# Designing a minibinder against RecX, round by round

The target is the regulatory protein RecX, from Betaproteobacteria; the sequence used here may be one domain of it.

Target sequence: MVLPSLRQRAIRLLAGRERSRAELIKKLAEHGTADEITVVLDELTELGLLSDERFAASYVRSHAARLGRSRLAQTLRAKGIGSELAAEQLDTQLATETDNDELQRANALWTRKFGQVPKDAKEWAKQARFLQYRGFSTDVIRRILRDAKEAASAIGAAE

Starting binder, 87 residues: MKKLSPKEALKLAFKKLKEYLKKAGLLKFRTLISLLAGVDIEIFPGGRKPIEKAPINSKPFSKEQLKKIKKIEKEVTKEVKKELKKN

Here is the predicted structure of the unmutated complex.
């Protein structure tokens, strides 16, 4: 009764998207015992249908444009990804042939969200808090807002 | 010859689906898993309350390609059921 329907439910969930093992444990908790769930998930892992590595890679690729490394790491941990695997996937996915430097990613986000030099300290703090909440480092945030201010000052001085 | 275990039958279905989808130029990982979910349900009807099939993501496929995908699902189901009945 339980194992066939439990396996079928798990495969159906994976057909929709990559999922972490921890997510599947939660989703299946009402449908089988912990031992039954472990047996099913081990079987699906052996078949290659369930992979925390693929989940972590997919998650990072999907969110790197909007989240800094610190936030990505925090979220992966919350989804049950161990710190070693999370670090490996962050290093791999954020250091691909496309330039995934945190400064470039944060600058692209800043340009999309604000695109304008903060006009006063209140706006500066607002923009900085936004980038900090997304998990970008303090050094990156300072560089972006400093470079924007200098560029605006140079333009204003020329006119 | 021994009768296939449920685990062995699922592995066989996965291998056949992958092969047929690849030959047809329609292999995508999510499609493969969706078809495997359907084959699993057809081969091993679950207890009193069967699981509904996962829909195939149709967006990347034409109507003709979707027909081919569904035909592959049926053919693999038939082939694996035949292997399950061998002794």
């Amino acid at each position: 009764m339980v194992l066939p329907s439990l396996r079928q439910r798990a495969i159906r969930l994976l057909a929709g998207r990559e999922r972490s093992r921890a997510e599947l444990i939660k989703k299946l908790a009402e449908h089988g015992t912990a031992d039954e769930i472990t047996v099913v998930l081990d079987e699906l892992t052996e078949l290659g249908l369930l992979s925390d590595e693929r989940f972590a890679a997919s998650y990072v690729r999907s969110h790197a444009a909007r989240l800094g490394r610190s936030r990505l790491a925090q979220t992966l941990r919350a989804k049950g990804i161990g710190s070693e695997l999370a670090a490996e996937q962050l290093d791999t996915q954020l250091a691909t042939e496309t330039d995934n430097d945190e400064l470039q990613r944060a600058n692209a986000l800043w340009t999309r969200k604000f695109g304008q030099v903060p006009k006063d300290a209140k706006e500066w703090a607002k923009q900085a808090r936004f980038l900090q909440y997304r998990g970008f480092s303090t050094d990156v945030i300072r560089r972006i807002l400093r470079d924007a201010k200098e560029a605006a000052s140079a333009i204003g001085a020329a006119e | 010859m021994k009768k296939l275990s449920p685990k062995e039958a699922l592995k066989l279905a996965f291998k056949k689906l992958k092969e047929y989808l690849k030959k047809a130029g329609l292999l995508k990982f999510r499609t493969l898993i969706s078809l495997l979910a359907g084959v699993d349900i057809e081969i091993f009807p679950g207890g009193r309350k069967p699981i509904e099939k996962a829909p195939i993501n149709s967006k990347p496929f034409s109507k003709e390609q979707l027909k081919k995908i569904k035909k592959i699902e049926k053919e693999v189901t038939k082939e694996v059921k035949k292997e399950l009945k061998k002794n």

Every structure and every verdict on binding in this talk is computed, with no experiment behind it.

## Helix 2 and the loop at position 46

Round 1 makes four substitutions in the starting design, which is our first reference, the best design so far: F14Y in helix 1, F29K and R30P in helix 2, and G46L in the loop that follows. Predicted binding is reduced, so the reference stays as it is. Before the change, R30 does a lot of work. Its side chain hydrogen-bonds to the backbone of the target's L14, forms a salt bridge with the target's E18, and packs against R17 and E18, even with the like-charged R54 nearby. P30 keeps no steady contact with the target. K29 picks up a salt bridge with E18 but now sits close to R54, where F29 had packed. Y14 still packs on L49, and L46 gains contacts with the target's P4, S5 and Q8. Proline's lack of a charge to offer E18 probably contributes, though with four changes at once no single one can be blamed.

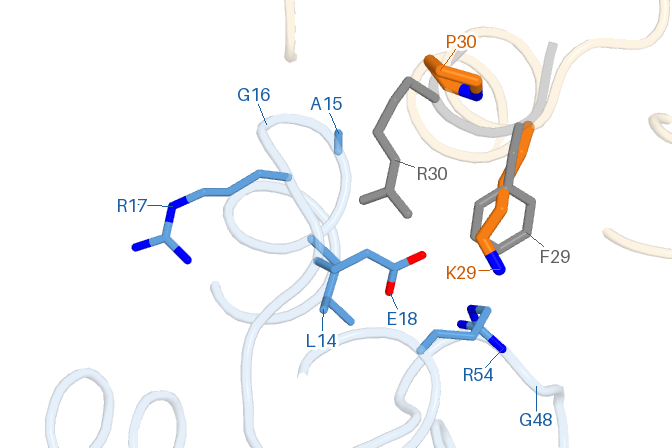
Close-up of R30P and F29K, with the old side chains in gray, the new ones in orange and the target's residues, including L14, R17, E18 and R54, in blue. The close-ups each come from a single predicted structure, whose polar contacts are dashed; the description keeps to bonds found in a majority of the models.

Round 2 is a single substitution in the loop, G46A. Predicted binding is improved, and A46 is carried forward into a new reference. G46 makes only slight contact with the target's Q8, while A46 packs on S5. Elsewhere, L10 in helix 1 loses its packing on L47. A likely reason for the gain is that alanine adds a small nonpolar surface where glycine has no side chain at all.

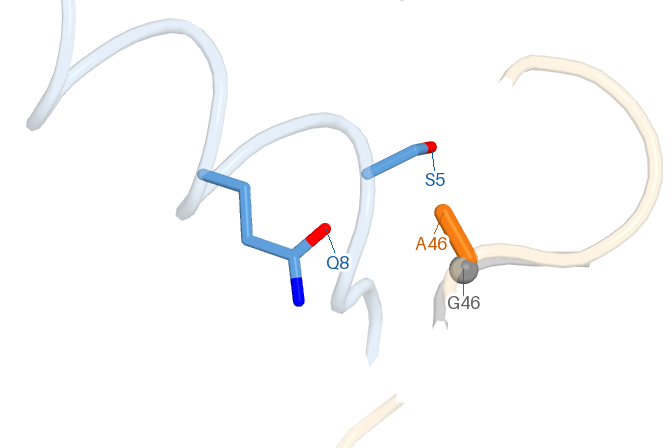
Close-up of G46A beside the target's S5 and Q8.

Round 3 returns to helix 2 with R30L alone. Predicted affinity falls sharply, and the reference is kept. In the reference, R30 now hydrogen-bonds to the backbone of both L14 and R17 on the target, and it keeps its salt bridge with E18. With leucine there, the model no longer settles on a dependable placement of the binder, so new contacts can't be read. Leucine is greasy and uncharged, so it presumably can't replace the hydrogen bonds or the salt bridge.

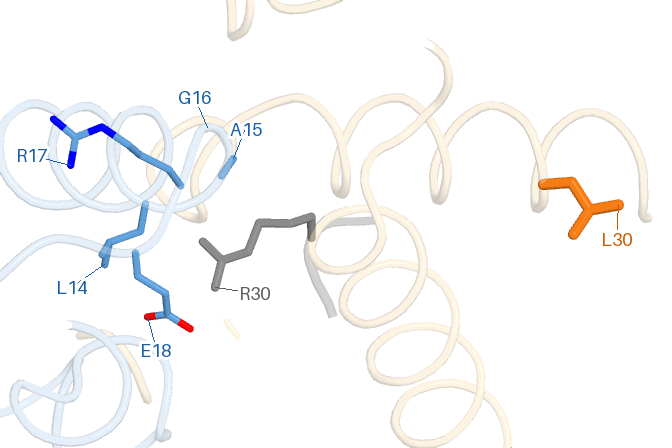
Close-up of R30L, the variant laid onto the earlier design's pose, with the target's L14, A15, G16, R17 and E18.

## Helix 1, helix 2 and the loop between 44 and 51

Round 4 combines K7A and K11N in helix 1 with F44T and I51W in the loop. This version is predicted to bind much worse, and none of it is carried forward. K7 and K11 each form a salt bridge with the target's E46 in the reference; A7 has only glancing contact with R7 and E43, and N11 keeps just the packing on L47. In the loop, F44's backbone hydrogen bond to Q8 gives way to a hydrogen bond from T44 to R7 and packing on P4. W51 packs on Q8, R9 and R12, a broader contact than I51 had. Losing two positive charges that face an acidic residue is a plausible cost, but the four changes are not separated.

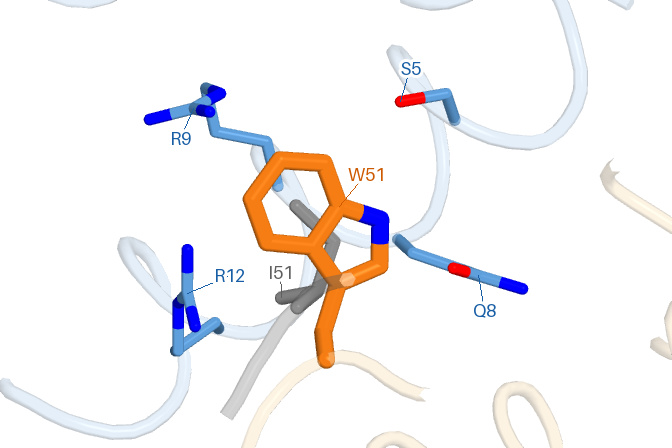
Close-up of I51W with the target's S5, Q8, R9 and R12.

Round 5 brings together P6E in helix 1, R30N and I33A in helix 2, and A46L in the loop. Again there is a large drop in predicted binding, and the reference stands. E6 gains a salt bridge with the target's R7, and L46 packs on P4 as well as S5. Against that, N30 barely reaches A15 and G16, and A33 packs only on A15, where I33 also covers L14 and L49. The inference is that lost charge at 30 and lost nonpolar bulk at 33 outweigh the gains, without saying how much each contributes.

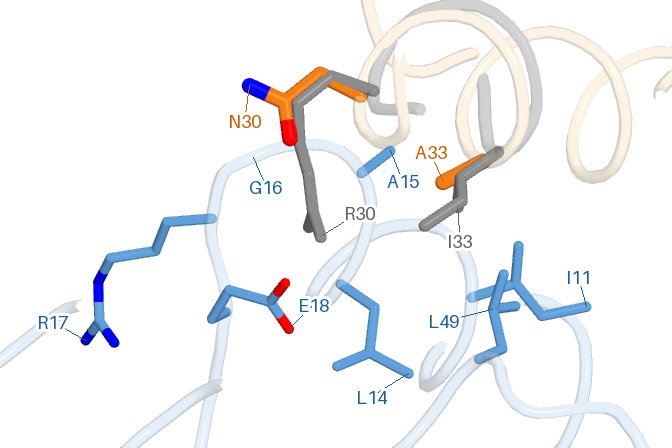
Close-up of R30N and I33A with the target's I11, L14, A15, R17, E18 and L49.

Round 6 is I41P, near the end of helix 2. Predicted affinity falls by a wide margin, so I41 stays in the reference. I41 packs on the target's Q8; P41 has no steady contact. The effect spreads to its neighbors: D40 loses its salt bridge with R7, and both D40 and F44 lose their backbone hydrogen bonds to Q8. New packing by L10, F29 and L36 doesn't make up for it. Proline tends to disrupt helices, which may be why neighboring contacts go too.

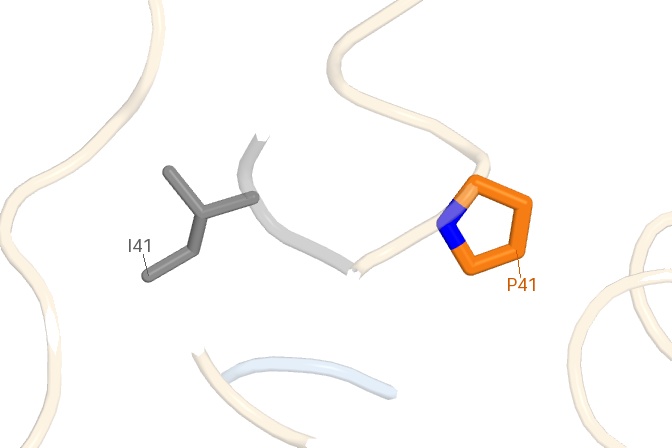
Close-up of I41P, the old binder laid onto the new pose, where no target residue is close enough to be drawn.

Round 7 is F44I, just past helix 2. The prediction is far worse binding, and F44 remains. Here the contacts explain little. I44 keeps the backbone hydrogen bond to the target's Q8 and even packs on P4, while L10 gains packing on I11 and L47. The recorded losses are small: R30 no longer packs on E18, and D40 no longer packs on Q8. They don't obviously account for so large a fall.

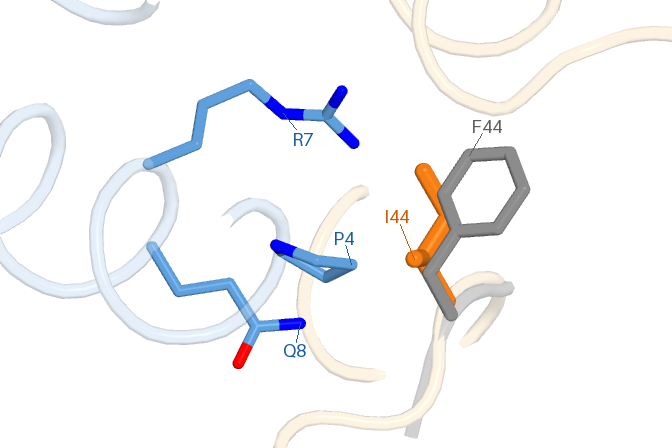
Close-up of F44I with the target's P4, R7 and Q8.

## The start of helix 1 and the acid at position 40

Round 8 is P6L, at the start of helix 1. Predicted binding is reduced, and P6 stays. P6 has no steady contact with the target, and L6 only grazes R7. Meanwhile A54, further along the binder, loses its packing on R12. A larger greasy side chain beside a charged arginine probably earns little, but these contacts give only a partial account of the loss.

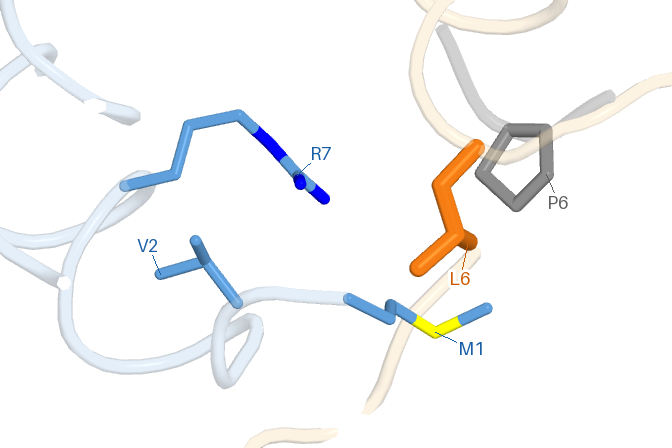
Close-up of P6L with the target's M1, V2 and R7.

Round 9 is D40N, in helix 2. The variant is predicted to bind worse than the reference, so D40 is kept. D40 forms a salt bridge with the target's R7 and also hydrogen-bonds to and packs on Q8. N40 packs on I11 instead, and L10 gains contact with I11 and L47. Asparagine is close to aspartate in size but carries no charge, so the missing salt bridge is the likely cost.

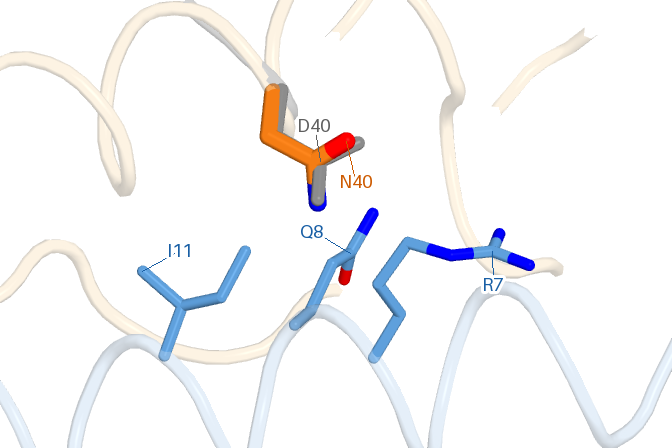
Close-up of D40N with the target's R7, Q8 and I11.

## Position 30 in new company

Round 10 joins F14Y in helix 1, R30V in helix 2, I51P in the loop and Q65D in helix 3. Predicted affinity drops heavily, and the reference is unchanged. The model gives no trustworthy placement, so the new side chains' contacts are unknown. What is at stake is clearer: F14 packs on the target's L49, I51 on Q8 and R9, and R30 holds its cluster around L14, R17 and E18, while Q65 touches nothing steadily. Valine's lack of charge is a reasonable suspect, though the round doesn't isolate it.

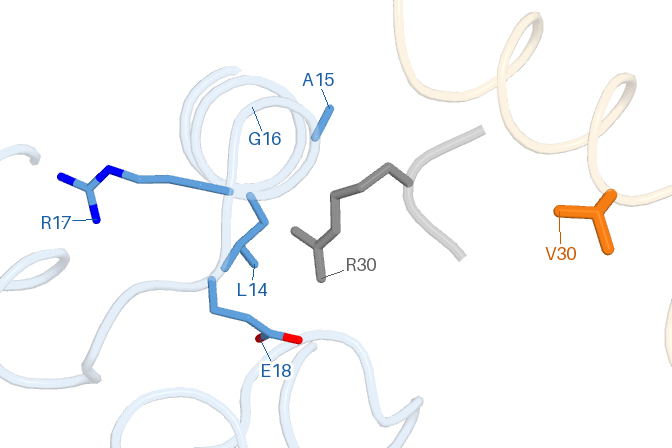
Close-up of R30V, the variant laid onto the earlier design's pose, with the target's L14, A15, G16, R17 and E18.

Round 11 changes four nonpolar or aromatic residues: L10M, L36I, F44H and I51L. The result is much weaker predicted binding, and nothing is carried forward. M10 only brushes R7 and I11, where L10 packs on R7. I36 has slight contact with I11 and L49, where L36 packs on L49. H44 keeps the backbone hydrogen bond to Q8 and adds one to R7, while L51 packs on the same target residues as I51. D40 also loses its packing on Q8. Looser nonpolar contact from the two helices may be part of the problem, but the four effects can't be pulled apart.

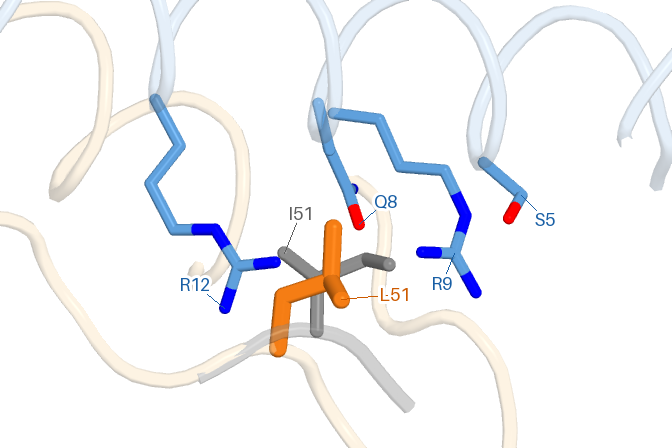
Close-up of I51L with the target's S5, Q8, R9 and R12.

Round 12 takes R30K, S34D and A37Q in helix 2 together with F44Y in the loop. Predicted binding is far worse, and the reference holds. Lysine keeps the positive charge at 30, yet the model again finds no reliable pose, so we can't tell whether K30 meets E18. In the reference, A37 packs on the target's I11 and S34 lies lightly against A15. Putting a charge and a larger polar group on that face may hurt; the round can't say whether K30 would be tolerated alone.

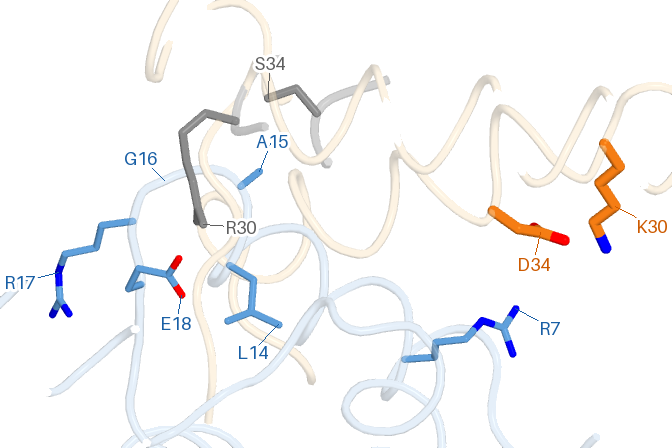
Close-up of R30K and S34D, the variant laid onto the earlier design's pose, with the target's R7, L14, A15, R17 and E18.

Round 13 is R30I by itself. Predicted affinity falls a long way, and R30 stays in the reference. As with leucine, no dependable pose emerges. Isoleucine is also nonpolar and uncharged, so the same inference applies: it can't supply the polar contacts arginine makes with L14, R17 and E18.

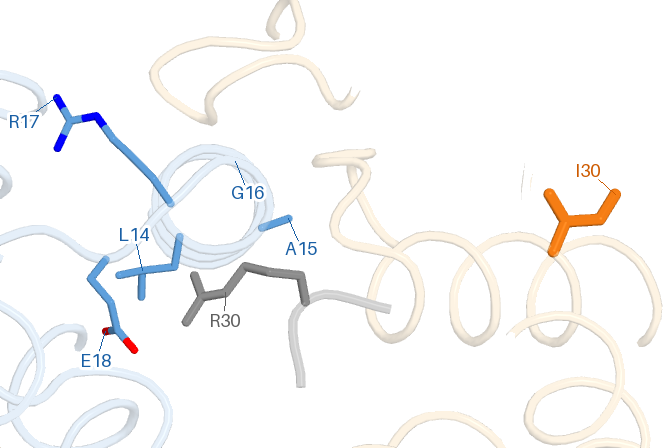
Close-up of R30I, the variant laid onto the earlier design's pose, with the target's L14, A15, G16, R17 and E18.

## The end of helix 2 and the loop from 51 to 53

Round 14 combines F29L, G38N and I41E in helix 2 with E52P in the loop. Predicted binding is improved, and all four substitutions enter the new reference. L29 packs on the target's R54 just as F29 did. N38 lightly touches R12. E41 keeps the packing on Q8 and adds a salt bridge with R12, while P52 gives up E52's salt bridge with R12 but retains the backbone hydrogen bond. L10 gains packing on I11 and L47; K11 loses L47, A37 loses I11, and D40 loses its backbone bond to Q8. An acid facing R12 from position 41 is a sensible match of charges, but the gain belongs to the set.

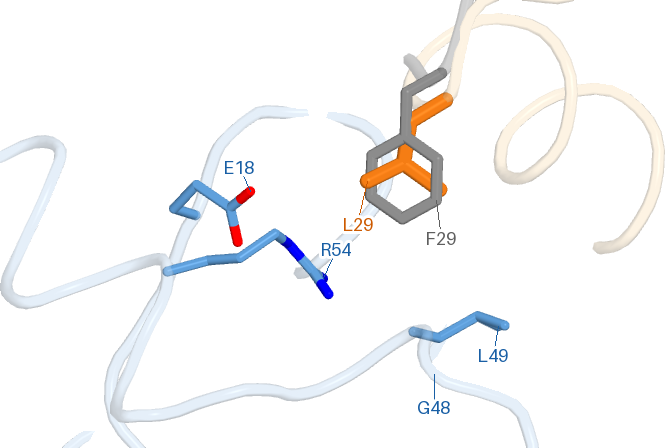
Close-up of F29L with the target's E18, G48, L49 and R54.

Round 15 is K53H, in the loop. Predicted binding is reduced, so K53 stays. K53 itself barely meets the target's R12, and H53 has no steady contact. The larger changes are nearby: E41 loses its salt bridge with R12, P52 loses its backbone hydrogen bond there, and the binder's R48 comes near R12 with a like charge. A37 and A46 regain packing on I11 and S5. The weakened hold on R12 probably outweighs that.

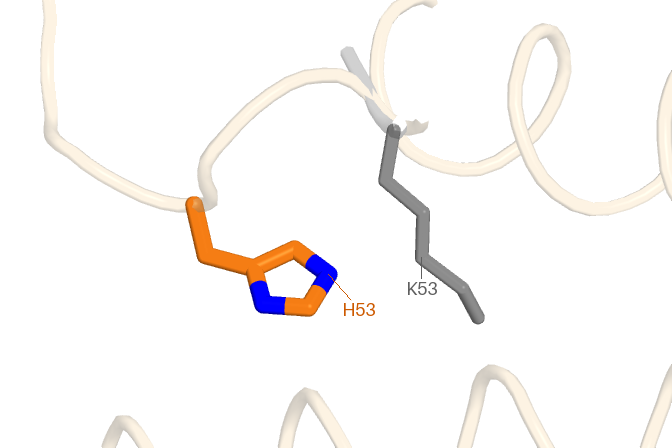
Close-up of K53H, the old binder laid onto the new pose, where no target residue is close enough to be drawn.

Round 16 is I51F, two positions earlier. Predicted affinity is essentially unchanged, and the reference keeps I51. F51 packs on the target's R9 and R12, where I51 only skims R12, and D40 and A46 gain packing on Q8 and S5. The added contact looks favorable, yet the prediction doesn't reward it, and the contacts don't show why.

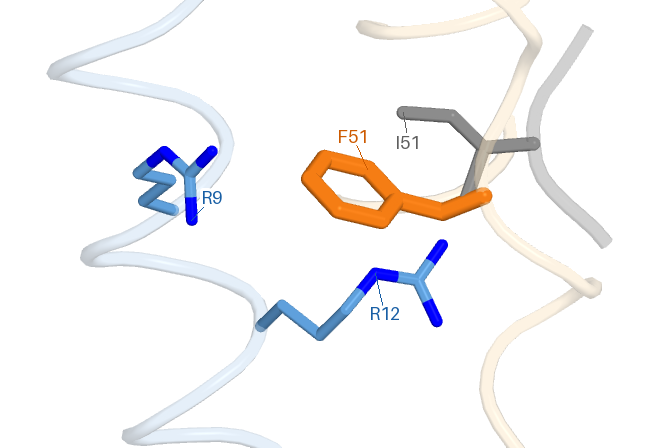
Close-up of I51F with the target's R9 and R12.

Round 17 makes K7N, L10S and K11L in helix 1 and R30Q in helix 2. The variant is predicted to bind far worse, and the reference is retained. N7 loses K7's packing on E43, S10 swaps nonpolar packing on R7, I11 and L47 for a hydrogen bond to R7, and L11 loses the salt bridge with E46. Q30 has only faint contact with the stretch from L14 to E18. E41's salt bridge with R12 disappears as well. Losing positive charge opposite the target's acids is the likely theme, shared among several changes.

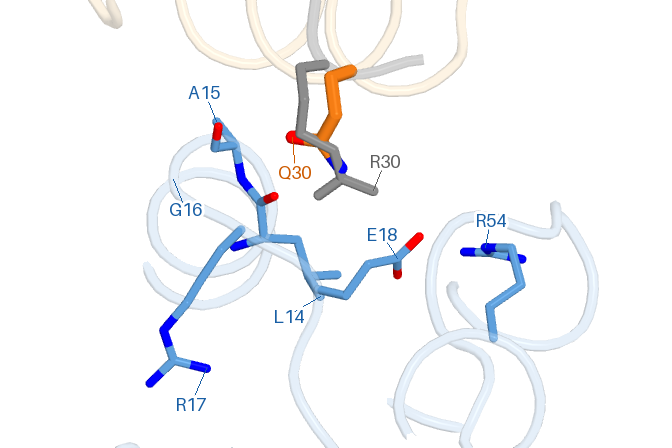
Close-up of R30Q with the target's L14, A15, R17, E18 and R54.

The best design overall is therefore the one from round 14, which also carries A46 from round 2. It is predicted to bind better than the starting design.

Best design: MKKLSPKEALKLAFKKLKEYLKKAGLLKLRTLISLLANVDEEIFPAGRKPIPKAPINSKPFSKEQLKKIKKIEKEVTKEVKKELKKN

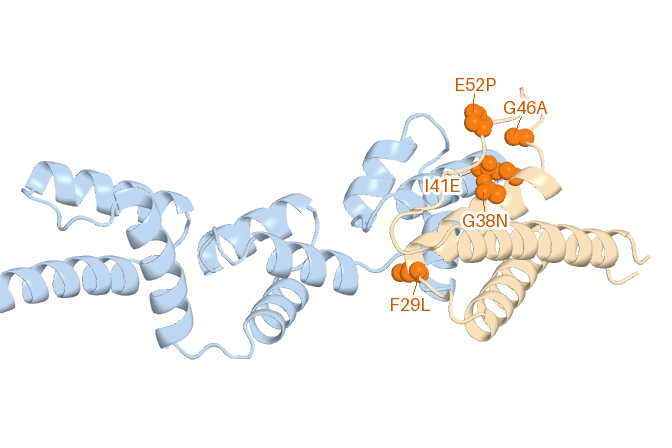
The whole final complex, with the target in pale blue, the binder in pale orange and the side chains that differ from the start as orange spheres.

## What this target wants from a binder

The predictions favor arginine at position 30 above all. Its side chain reaches the backbone of the target's L14 and R17 and pairs with E18. Leucine and isoleucine, each tested alone, do badly. Proline, asparagine, valine, lysine and glutamine appear only in losing combinations, so their own effects remain open, lysine's especially.

Charge matching is the wider pattern. Position 40 favors aspartate, facing the target's R7; asparagine alone lowers the prediction. Glutamate at 41 suits R12, although it arrives with three other changes, and proline alone at 41 does badly. In helix 1, lysines at 7 and 11 suit the acidic E43 and E46. Their replacements lose contacts there, but always in mixed rounds.

Between these charges, the target offers nonpolar ground around I11, L14, A15, L47 and L49. Leucine at 10, phenylalanine at 14, isoleucine at 33 and leucine at 36 fit it, though no round tests any of them alone. Position 29 accepts phenylalanine or leucine against R54, at least within the sets tried.

In the loop, alanine at 46 is favored over glycine; leucine there appears only in losing sets. Phenylalanine at 44 is worth keeping, since isoleucine alone costs a great deal for reasons the contacts don't reveal. Position 51 accepts isoleucine or phenylalanine equally well. Leaving P6 and K53 alone is also favored, even though neither touches the target much: what a substitution does to its neighbors can matter as much as the contact it makes itself.